Designing a minibinder for integration host factor

A lysine stands out on the largely hydrophobic site of our target, integration host factor from Bacteroides. The starting design, a three-helix minibinder, packs against this lysine, forms a salt bridge with it and hydrogen-bonds to its backbone.

Target: MTQKELIKSISLKTGYKREVVEKIMTAYTAVAFEEFERQGSIKLSNLGVLRYTNSIPHNGYNPVSGKHMVFTGRNKIKFIPSKALDMMLNKPKGN

Starting design: SSVREALKELVELLQRLAKSPRGLEAVIRAGFAFEVSMLALEERMSEGSSSEERERAVLEAAELAKEFARAALEEIES

The two are predicted to dock like this:
């Protein structure tokens, strides 16, 4: 489904007009990006955490040696499911 | 159960989307869709809902977020 279709579906579920839903979703996304940039993570309540992992320098130029280098690894963004979801997904068999 | 399967698929789609910088916005918006759907459904259910009604609400919210996340992933990978 497209973003336009998503907005319509949320509008139907909440009873708010499409214009209101679009504004709130845009604001939510902007605030989430700002928090993500500032903290390196954002909690998506009940689902998990979207987290920026810095494990290795990014590629490119080594200013000390003056040489181009390719480092294995890079900054990664991961979605980490909540503990409740992780336990549910990793159970040997459902309840 | 259909709820467990839907949530599993949603998590997998979100994890695949998160591997790409282009997928970050879609992960956030899918999470928004899920949370807002749950809040709207829970508001209606706060008056003595059954566990079956709660499961149906979770399934509905997960399916909405999953359909969006799947479409976003296809755009990024195409």
């Amino acid at each position: 489904m497209t973003q336009k279709e998503l907005i319509k579906s949320i509008s139907l579920k909440t009873g708010y007009k499409r214009e209101v839903v679009e504004k709130i979703m845009t604001a939510y996304t902007a605030v989430a990006f700002e928090e993500f940039e500032r903290q390196g993570s954002i909690k998506l309540s009940n689902l998990g955490v979207l987290r920026y992992t810095n494990s290795i320098p990014h590629n490119g130029y080594n200013p000390v040696s003056g040489k181009h280098m390719v480092f294995t690894g890079r900054n990664k963004i991961k979605f980490i499911p909540s503990k409740a979801l992780d336990m549910m997904l990793n159970k040997p068999k459902g309840n | 159960s259909s709820v467990r399967e839907a949530l599993k698929e949603l998590v997998e789609l979100l994890q695949r989307l998160a591997k790409s910088p282009r997928g970050l916005e879609a992960v956030i918006r899918a999470g928004f869709a899920f949370e807002v759907s749950m809040l709207a459904l829970e508001e209606r259910m706060s008056e003595g809902s059954s566990s079956e009604e709660r499961e149906r609400a979770v399934l509905e919210a997960a399916e909405l977020a999953k359909e969006f996340a799947r479409a976003a992933l296809e755009e990024i990978e195409s």

All structures and binding outcomes here are computed, not measured. Each mutant is made from, and compared with, the best design so far, called the incumbent. Mutated residues belong to the binder, and the residues they touch belong to the target.

The binder's Ala40, in helix 2, touches target Thr14, while Leu64, in helix 3, touches Met1, Leu6 and Lys13. How does Ala40Phe/Leu64Arg compare with the starting design?

Prediction: It falls far short, with no reliable bound arrangement. Phenylalanine may be too bulky, or arginine may be repelled by Lys13.

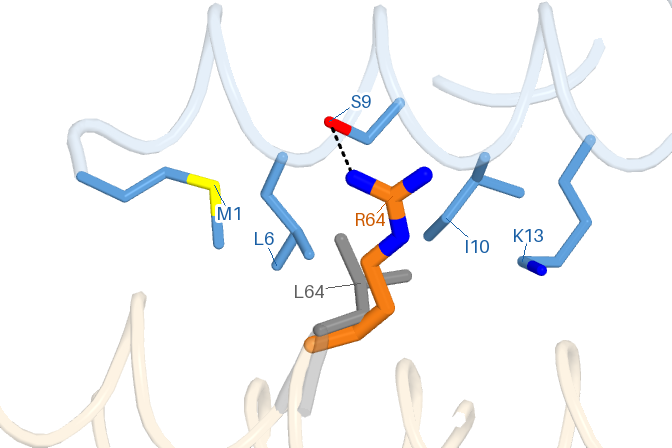
Leu64Arg near target Met1, Leu6 and Lys13, with the old side chain gray, the new one orange and target residues blue. Throughout, dashed lines are the polar contacts of just the one model drawn; the text follows the consensus of the predictions, so the two can differ.

Leu7, in helix 1, rests on target Leu85 and Met88. Glu67, in helix 3, touches Met1 and shares a backbone hydrogen bond with it. Does Leu7Lys/Glu67Asp leave binding intact?

Prediction: Yes, essentially unchanged, so the incumbent stays. Lys7 loses Met88 but keeps Leu85, perhaps through its greasy stem. Asp67 preserves the backbone bond, which needs no particular side chain.

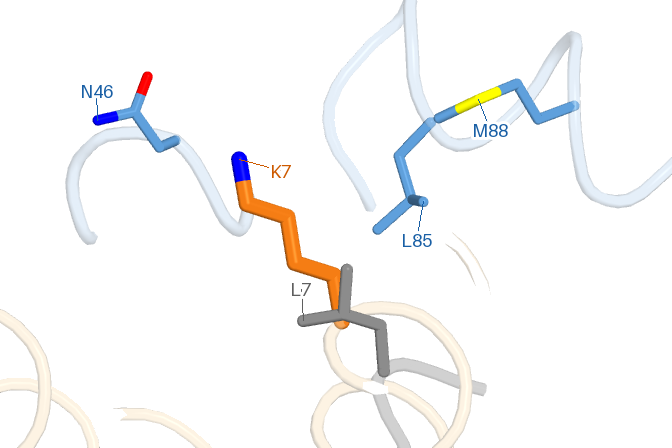
Leu7Lys near target Leu85 and Met88.

Gly31, in helix 2, hardly reaches target Leu47. Phe68, in helix 3, covers Met1, Thr2, Gln3 and Leu6. Should Gly31Thr/Phe68Tyr bind less or more avidly?

Prediction: More avidly, and both mutations are carried forward. Thr31 packs against Leu44 and Leu47, plausibly filling space that glycine leaves empty. Tyr68 keeps the same partners.

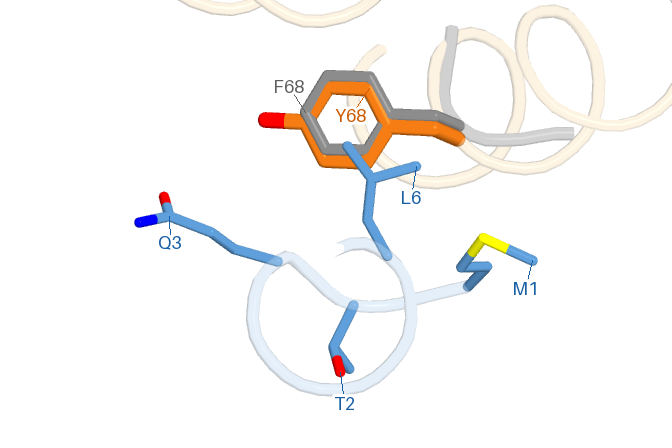
Phe68Tyr near target Met1, Thr2, Gln3 and Leu6.

Leu14, in helix 1, lies against target Phe79, and Glu60, in helix 3, forms the salt bridge with Lys13. Should Leu14Gln/Glu60Ala bind worse than the incumbent?

Prediction: Yes, worse. Gln14 still meets Phe79, but its polar amide probably suits that ring less well. Ala60 gives up the salt bridge, so either change could be responsible.

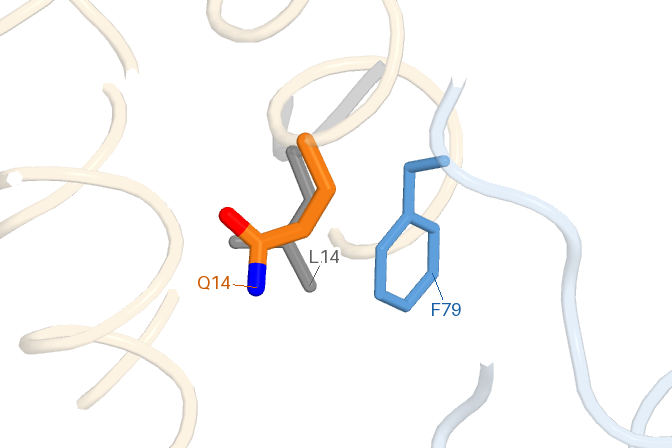
Leu14Gln near target Phe79.

Leu14 touches Phe79, and the binder's Leu24, in helix 2, nestles among target Phe33, Leu50 and Ile77. Would you expect Leu14Ile/Leu24Phe to help engagement?

Prediction: No, it should hinder it. Ile14 keeps Phe79 and Phe24 adds Phe36, but the binder's Glu25 and Ile28 lose Phe33. The larger ring may displace its neighbors.

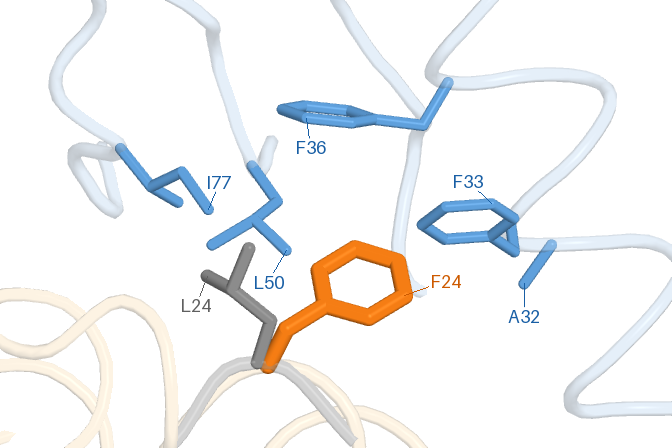
Leu24Phe near target Phe33, Phe36, Leu50 and Ile77.

Along helix 2 from Leu24 and its hydrophobic pocket, the binder's Phe32 spans target Ile10, Ile24, Met25 and Tyr28. Should Leu24His/Phe32Met bind more tightly?

Prediction: No, far less tightly. His24 reaches only Phe36 and Ile77, and Met32 loses both of its isoleucine partners. A polar ring and a slimmer chain probably fill these greasy spaces poorly.

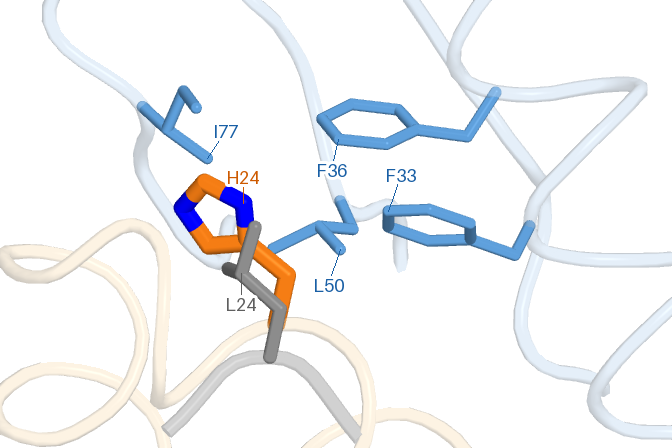
Leu24His near target Phe33, Phe36, Leu50 and Ile77.

Ser2, in helix 1, makes no lasting contact, whereas Tyr68 covers target Met1, Thr2, Gln3 and Leu6. How does Ser2Thr/Tyr68Ile measure up?

Prediction: It underperforms badly. The binder's Thr2 still has no steady partner, and Ile68 retains only Met1 and Leu6. The target's amino terminus seems to favor a broad, flat ring.

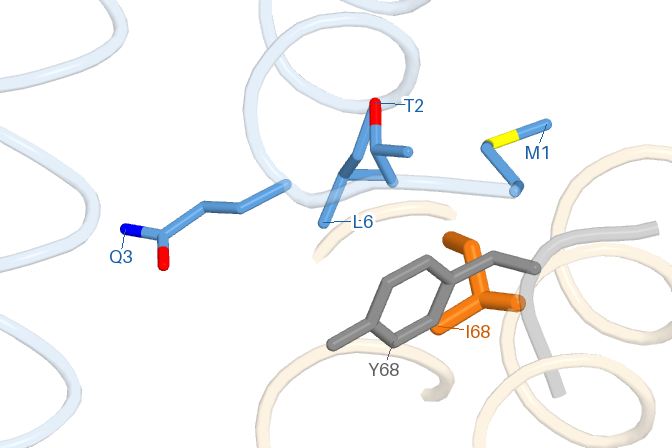
Tyr68Ile near target Met1, Thr2, Gln3 and Leu6.

In helix 2, Ala33 touches target Leu6, and Arg44 hydrogen-bonds to the backbone of Lys13. Does Ala33Met/Arg44His preserve binding?

Prediction: No, it severely impairs it. The shorter His44 loses the hydrogen bond. Met33 keeps Leu6 but may crowd the interface, since the binder's Phe32 loses target Ile10 and Ile24.

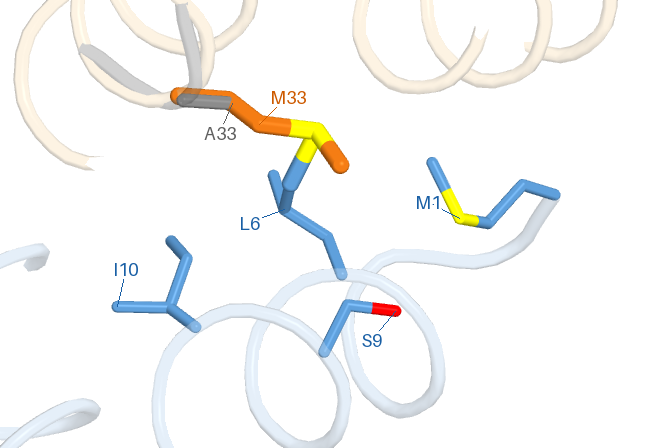
Ala33Met near target Leu6, Ser9 and Ile10.

In helix 1, Leu7 touches target Leu85 and Met88, and Ala18 touches Lys78. Should Leu7Met/Ala18Leu bind less or more avidly?

Prediction: Less avidly. Met7 leaves its partners and only grazes Leu47, while Leu18 switches to Ile77. The binder's Val11 loses Pro81, Leu85 and Leu89, suggesting that the helix shifts.

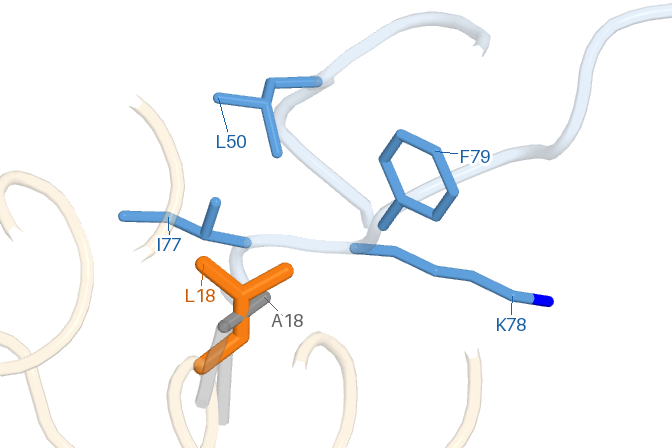
Ala18Leu near target Ile77, Lys78 and Phe79.

Lys8, in helix 1, leans on target Leu89, and Tyr68 covers the amino terminus. Should Lys8Glu/Tyr68Trp bind worse than the incumbent?

Prediction: Yes, worse. Both new residues keep the old partners, so their contacts offer no explanation. Helix 2 loses some packing, possibly to accommodate the larger tryptophan.

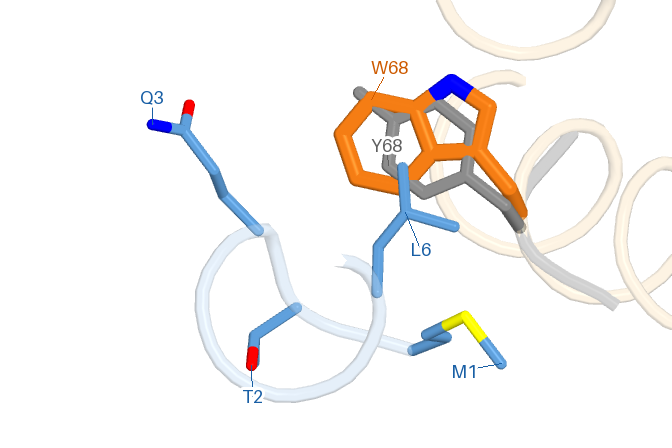
Tyr68Trp near target Met1, Thr2, Gln3 and Leu6.

Ser37, in helix 2, touches target Lys13, and Tyr68 lies across Met1, Thr2, Gln3 and Leu6. Would you expect Ser37Thr/Tyr68Phe to help?

Prediction: No, engagement seems unaffected, and the incumbent remains. Both positions keep their partners. The tyrosine hydroxyl looks dispensable, which hints, without proof, that Thr31 drove the earlier gain.

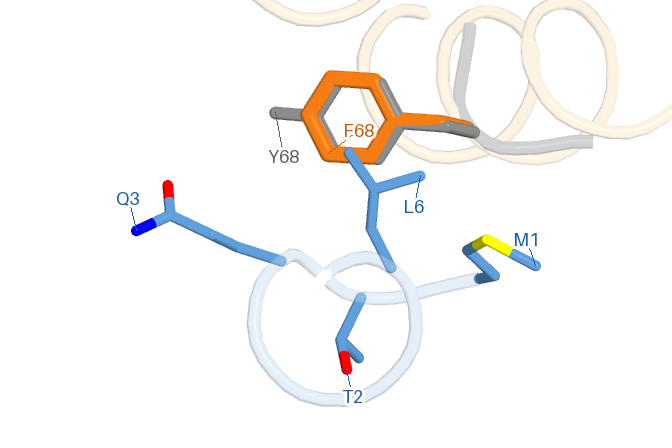
Tyr68Phe near target Met1, Thr2, Gln3 and Leu6.

Ser37 touches Lys13, while Glu67 packs against Met1 and bonds to its backbone. Should Ser37Ile/Glu67Asp bind more tightly?

Prediction: Yes, more tightly, and this mutant becomes the incumbent. Ile37 reaches target Ile10 as well as Lys13, and Asp67 keeps its hold on Met1. Added hydrophobic packing is a likely reason, though neither mutation is tested alone.

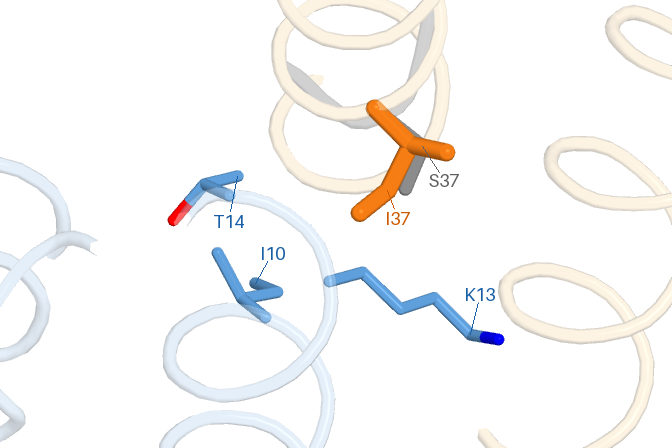
Ser37Ile near target Ile10, Lys13 and Thr14.

Ala18 touches target Lys78, and Tyr68 covers the amino terminus. How does Ala18Val/Tyr68Pro fare against the incumbent?

Prediction: Far worse. Val18 adds Ile77, but Pro68 keeps only Leu6, and the binder's Asp67 loses its backbone bond to Met1. Proline removes the aromatic surface and probably distorts helix 3.

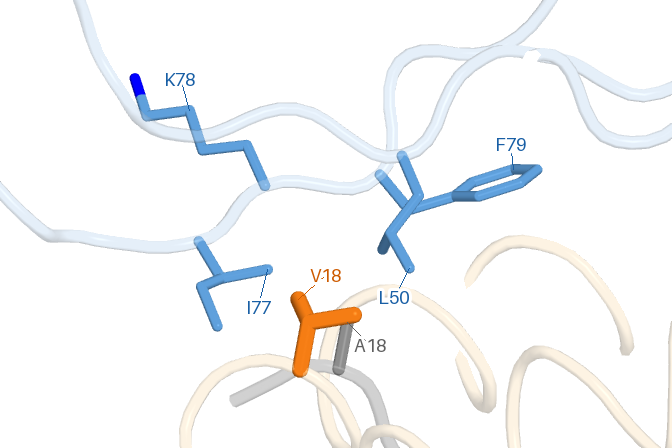
Ala18Val near target Ile77, Lys78 and Phe79.

Leu7 rests on target Leu85 and Met88, and Glu35, in helix 2, touches Ser45. Does Leu7Ile/Glu35Gln leave binding intact?

Prediction: No, it impairs it. Both residues keep their partners, and although some packing shifts elsewhere, the contacts reveal no clear cause.

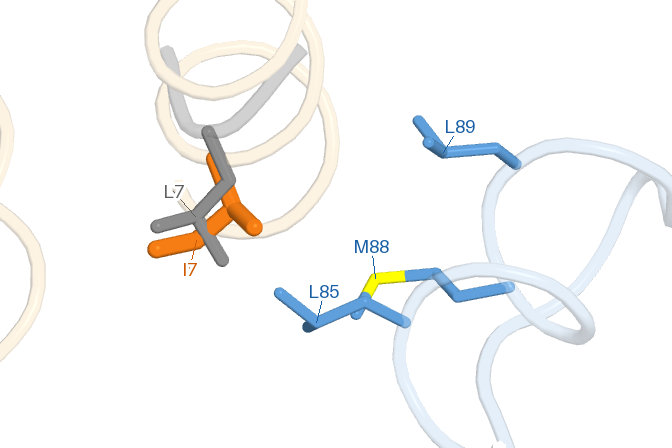
Leu7Ile near target Leu85, Met88 and Leu89.

Gln15, in helix 1, packs against target Phe79 and hydrogen-bonds to its backbone, as Asp67 does with Met1. Should Gln15Glu/Asp67Glu bind less or more avidly?

Prediction: Less avidly. The packing survives, but both hydrogen bonds vanish. Glutamate lacks glutamine's amide donor, which may explain the loss at Phe79. Glu67 bonds to Met1 in earlier designs, so that loss is harder to explain.

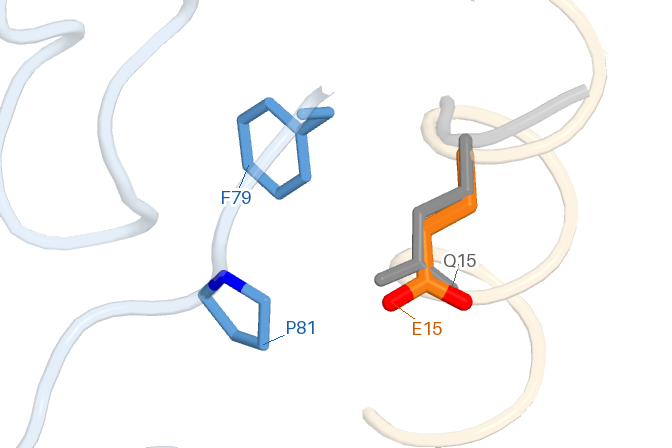
Gln15Glu near target Phe79 and Pro81.

Lys8 leans on target Leu89, and Leu64 now touches Leu6, Ser9 and Lys13. Should Lys8Arg/Leu64Val bind worse than the incumbent?

Prediction: No, it should bind better, and both mutations are kept. Arg8 only brushes Leu89 and Val64 loses Leu6, but the binder's Arg44 gains a hydrogen bond to the backbone of target Thr14. The smaller valine may let the helices settle differently.

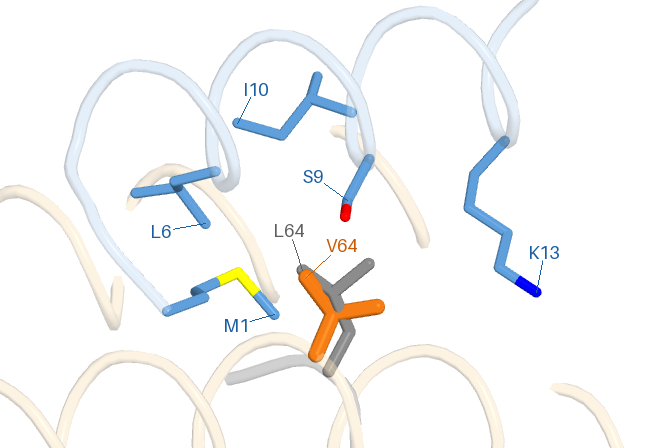
Leu64Val near target Leu6, Ser9 and Lys13.

Ala33 now touches target Ile10, and Ala40 touches Thr14. Would you expect Ala33Tyr/Ala40Gln to help engagement?

Prediction: No, it should hinder it greatly. Tyr33 adds Leu6 and a hydrogen bond to Ser9, and Gln40 keeps Thr14. However, the binder's Ile37 loses Ile10 and Arg44 loses its backbone bonds, as though the added bulk props helix 2 away.

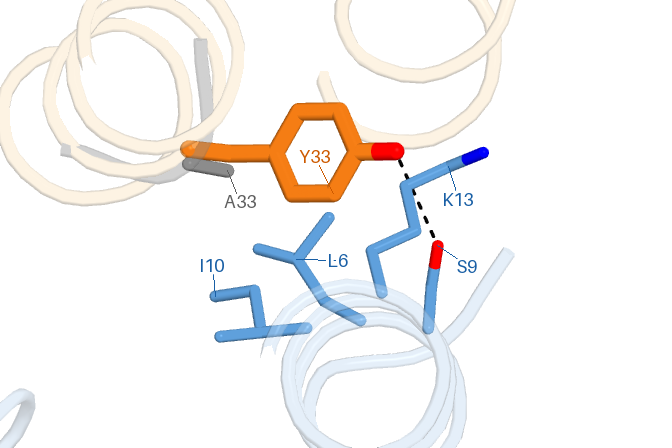
Ala33Tyr near target Leu6, Ser9, Ile10 and Lys13.

The best design overall carries Lys8Arg/Gly31Thr/Ser37Ile/Leu64Val/Glu67Asp/Phe68Tyr. It has a confidently modelled interface and is predicted to bind far better than the starting design.

Final design: SSVREALRELVELLQRLAKSPRGLEAVIRATFAFEVIMLALEERMSEGSSSEERERAVLEAAEVAKDYARAALEEIES

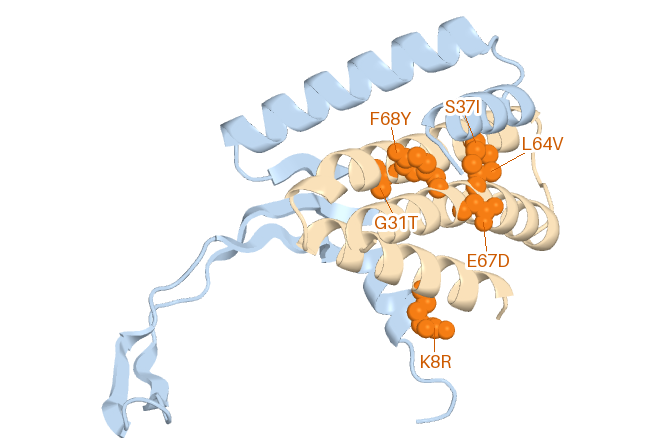
The final complex, with the target pale blue, the binder pale orange and side chains that differ from the start as orange spheres.

What does this target want? The predictions favor a hydrophobic core of binder Leu24, Ile28 and Phe32, with Thr31 against target Leu44 and Leu47, and Ile37 against Ile10 and Lys13. On helix 1, they favor Leu7 and Val11 against the target helix bearing Leu85, and Leu14 against Phe79. On helix 3, they favor compact valine at 64 and tyrosine or phenylalanine at 68, covering the target's amino terminus.

The favored polar anchors are binder Gln15 on the backbone of Phe79, Arg44 on the backbone of Lys13 and Thr14, and Glu60 opposite the charge of Lys13. The predictions argue against enlarging the binder's alanines at 18, 33 and 40, placing polar residues at 14 or 24, or putting isoleucine, proline or tryptophan at 68. Because the mutations come in pairs, each preference for a single position remains an inference.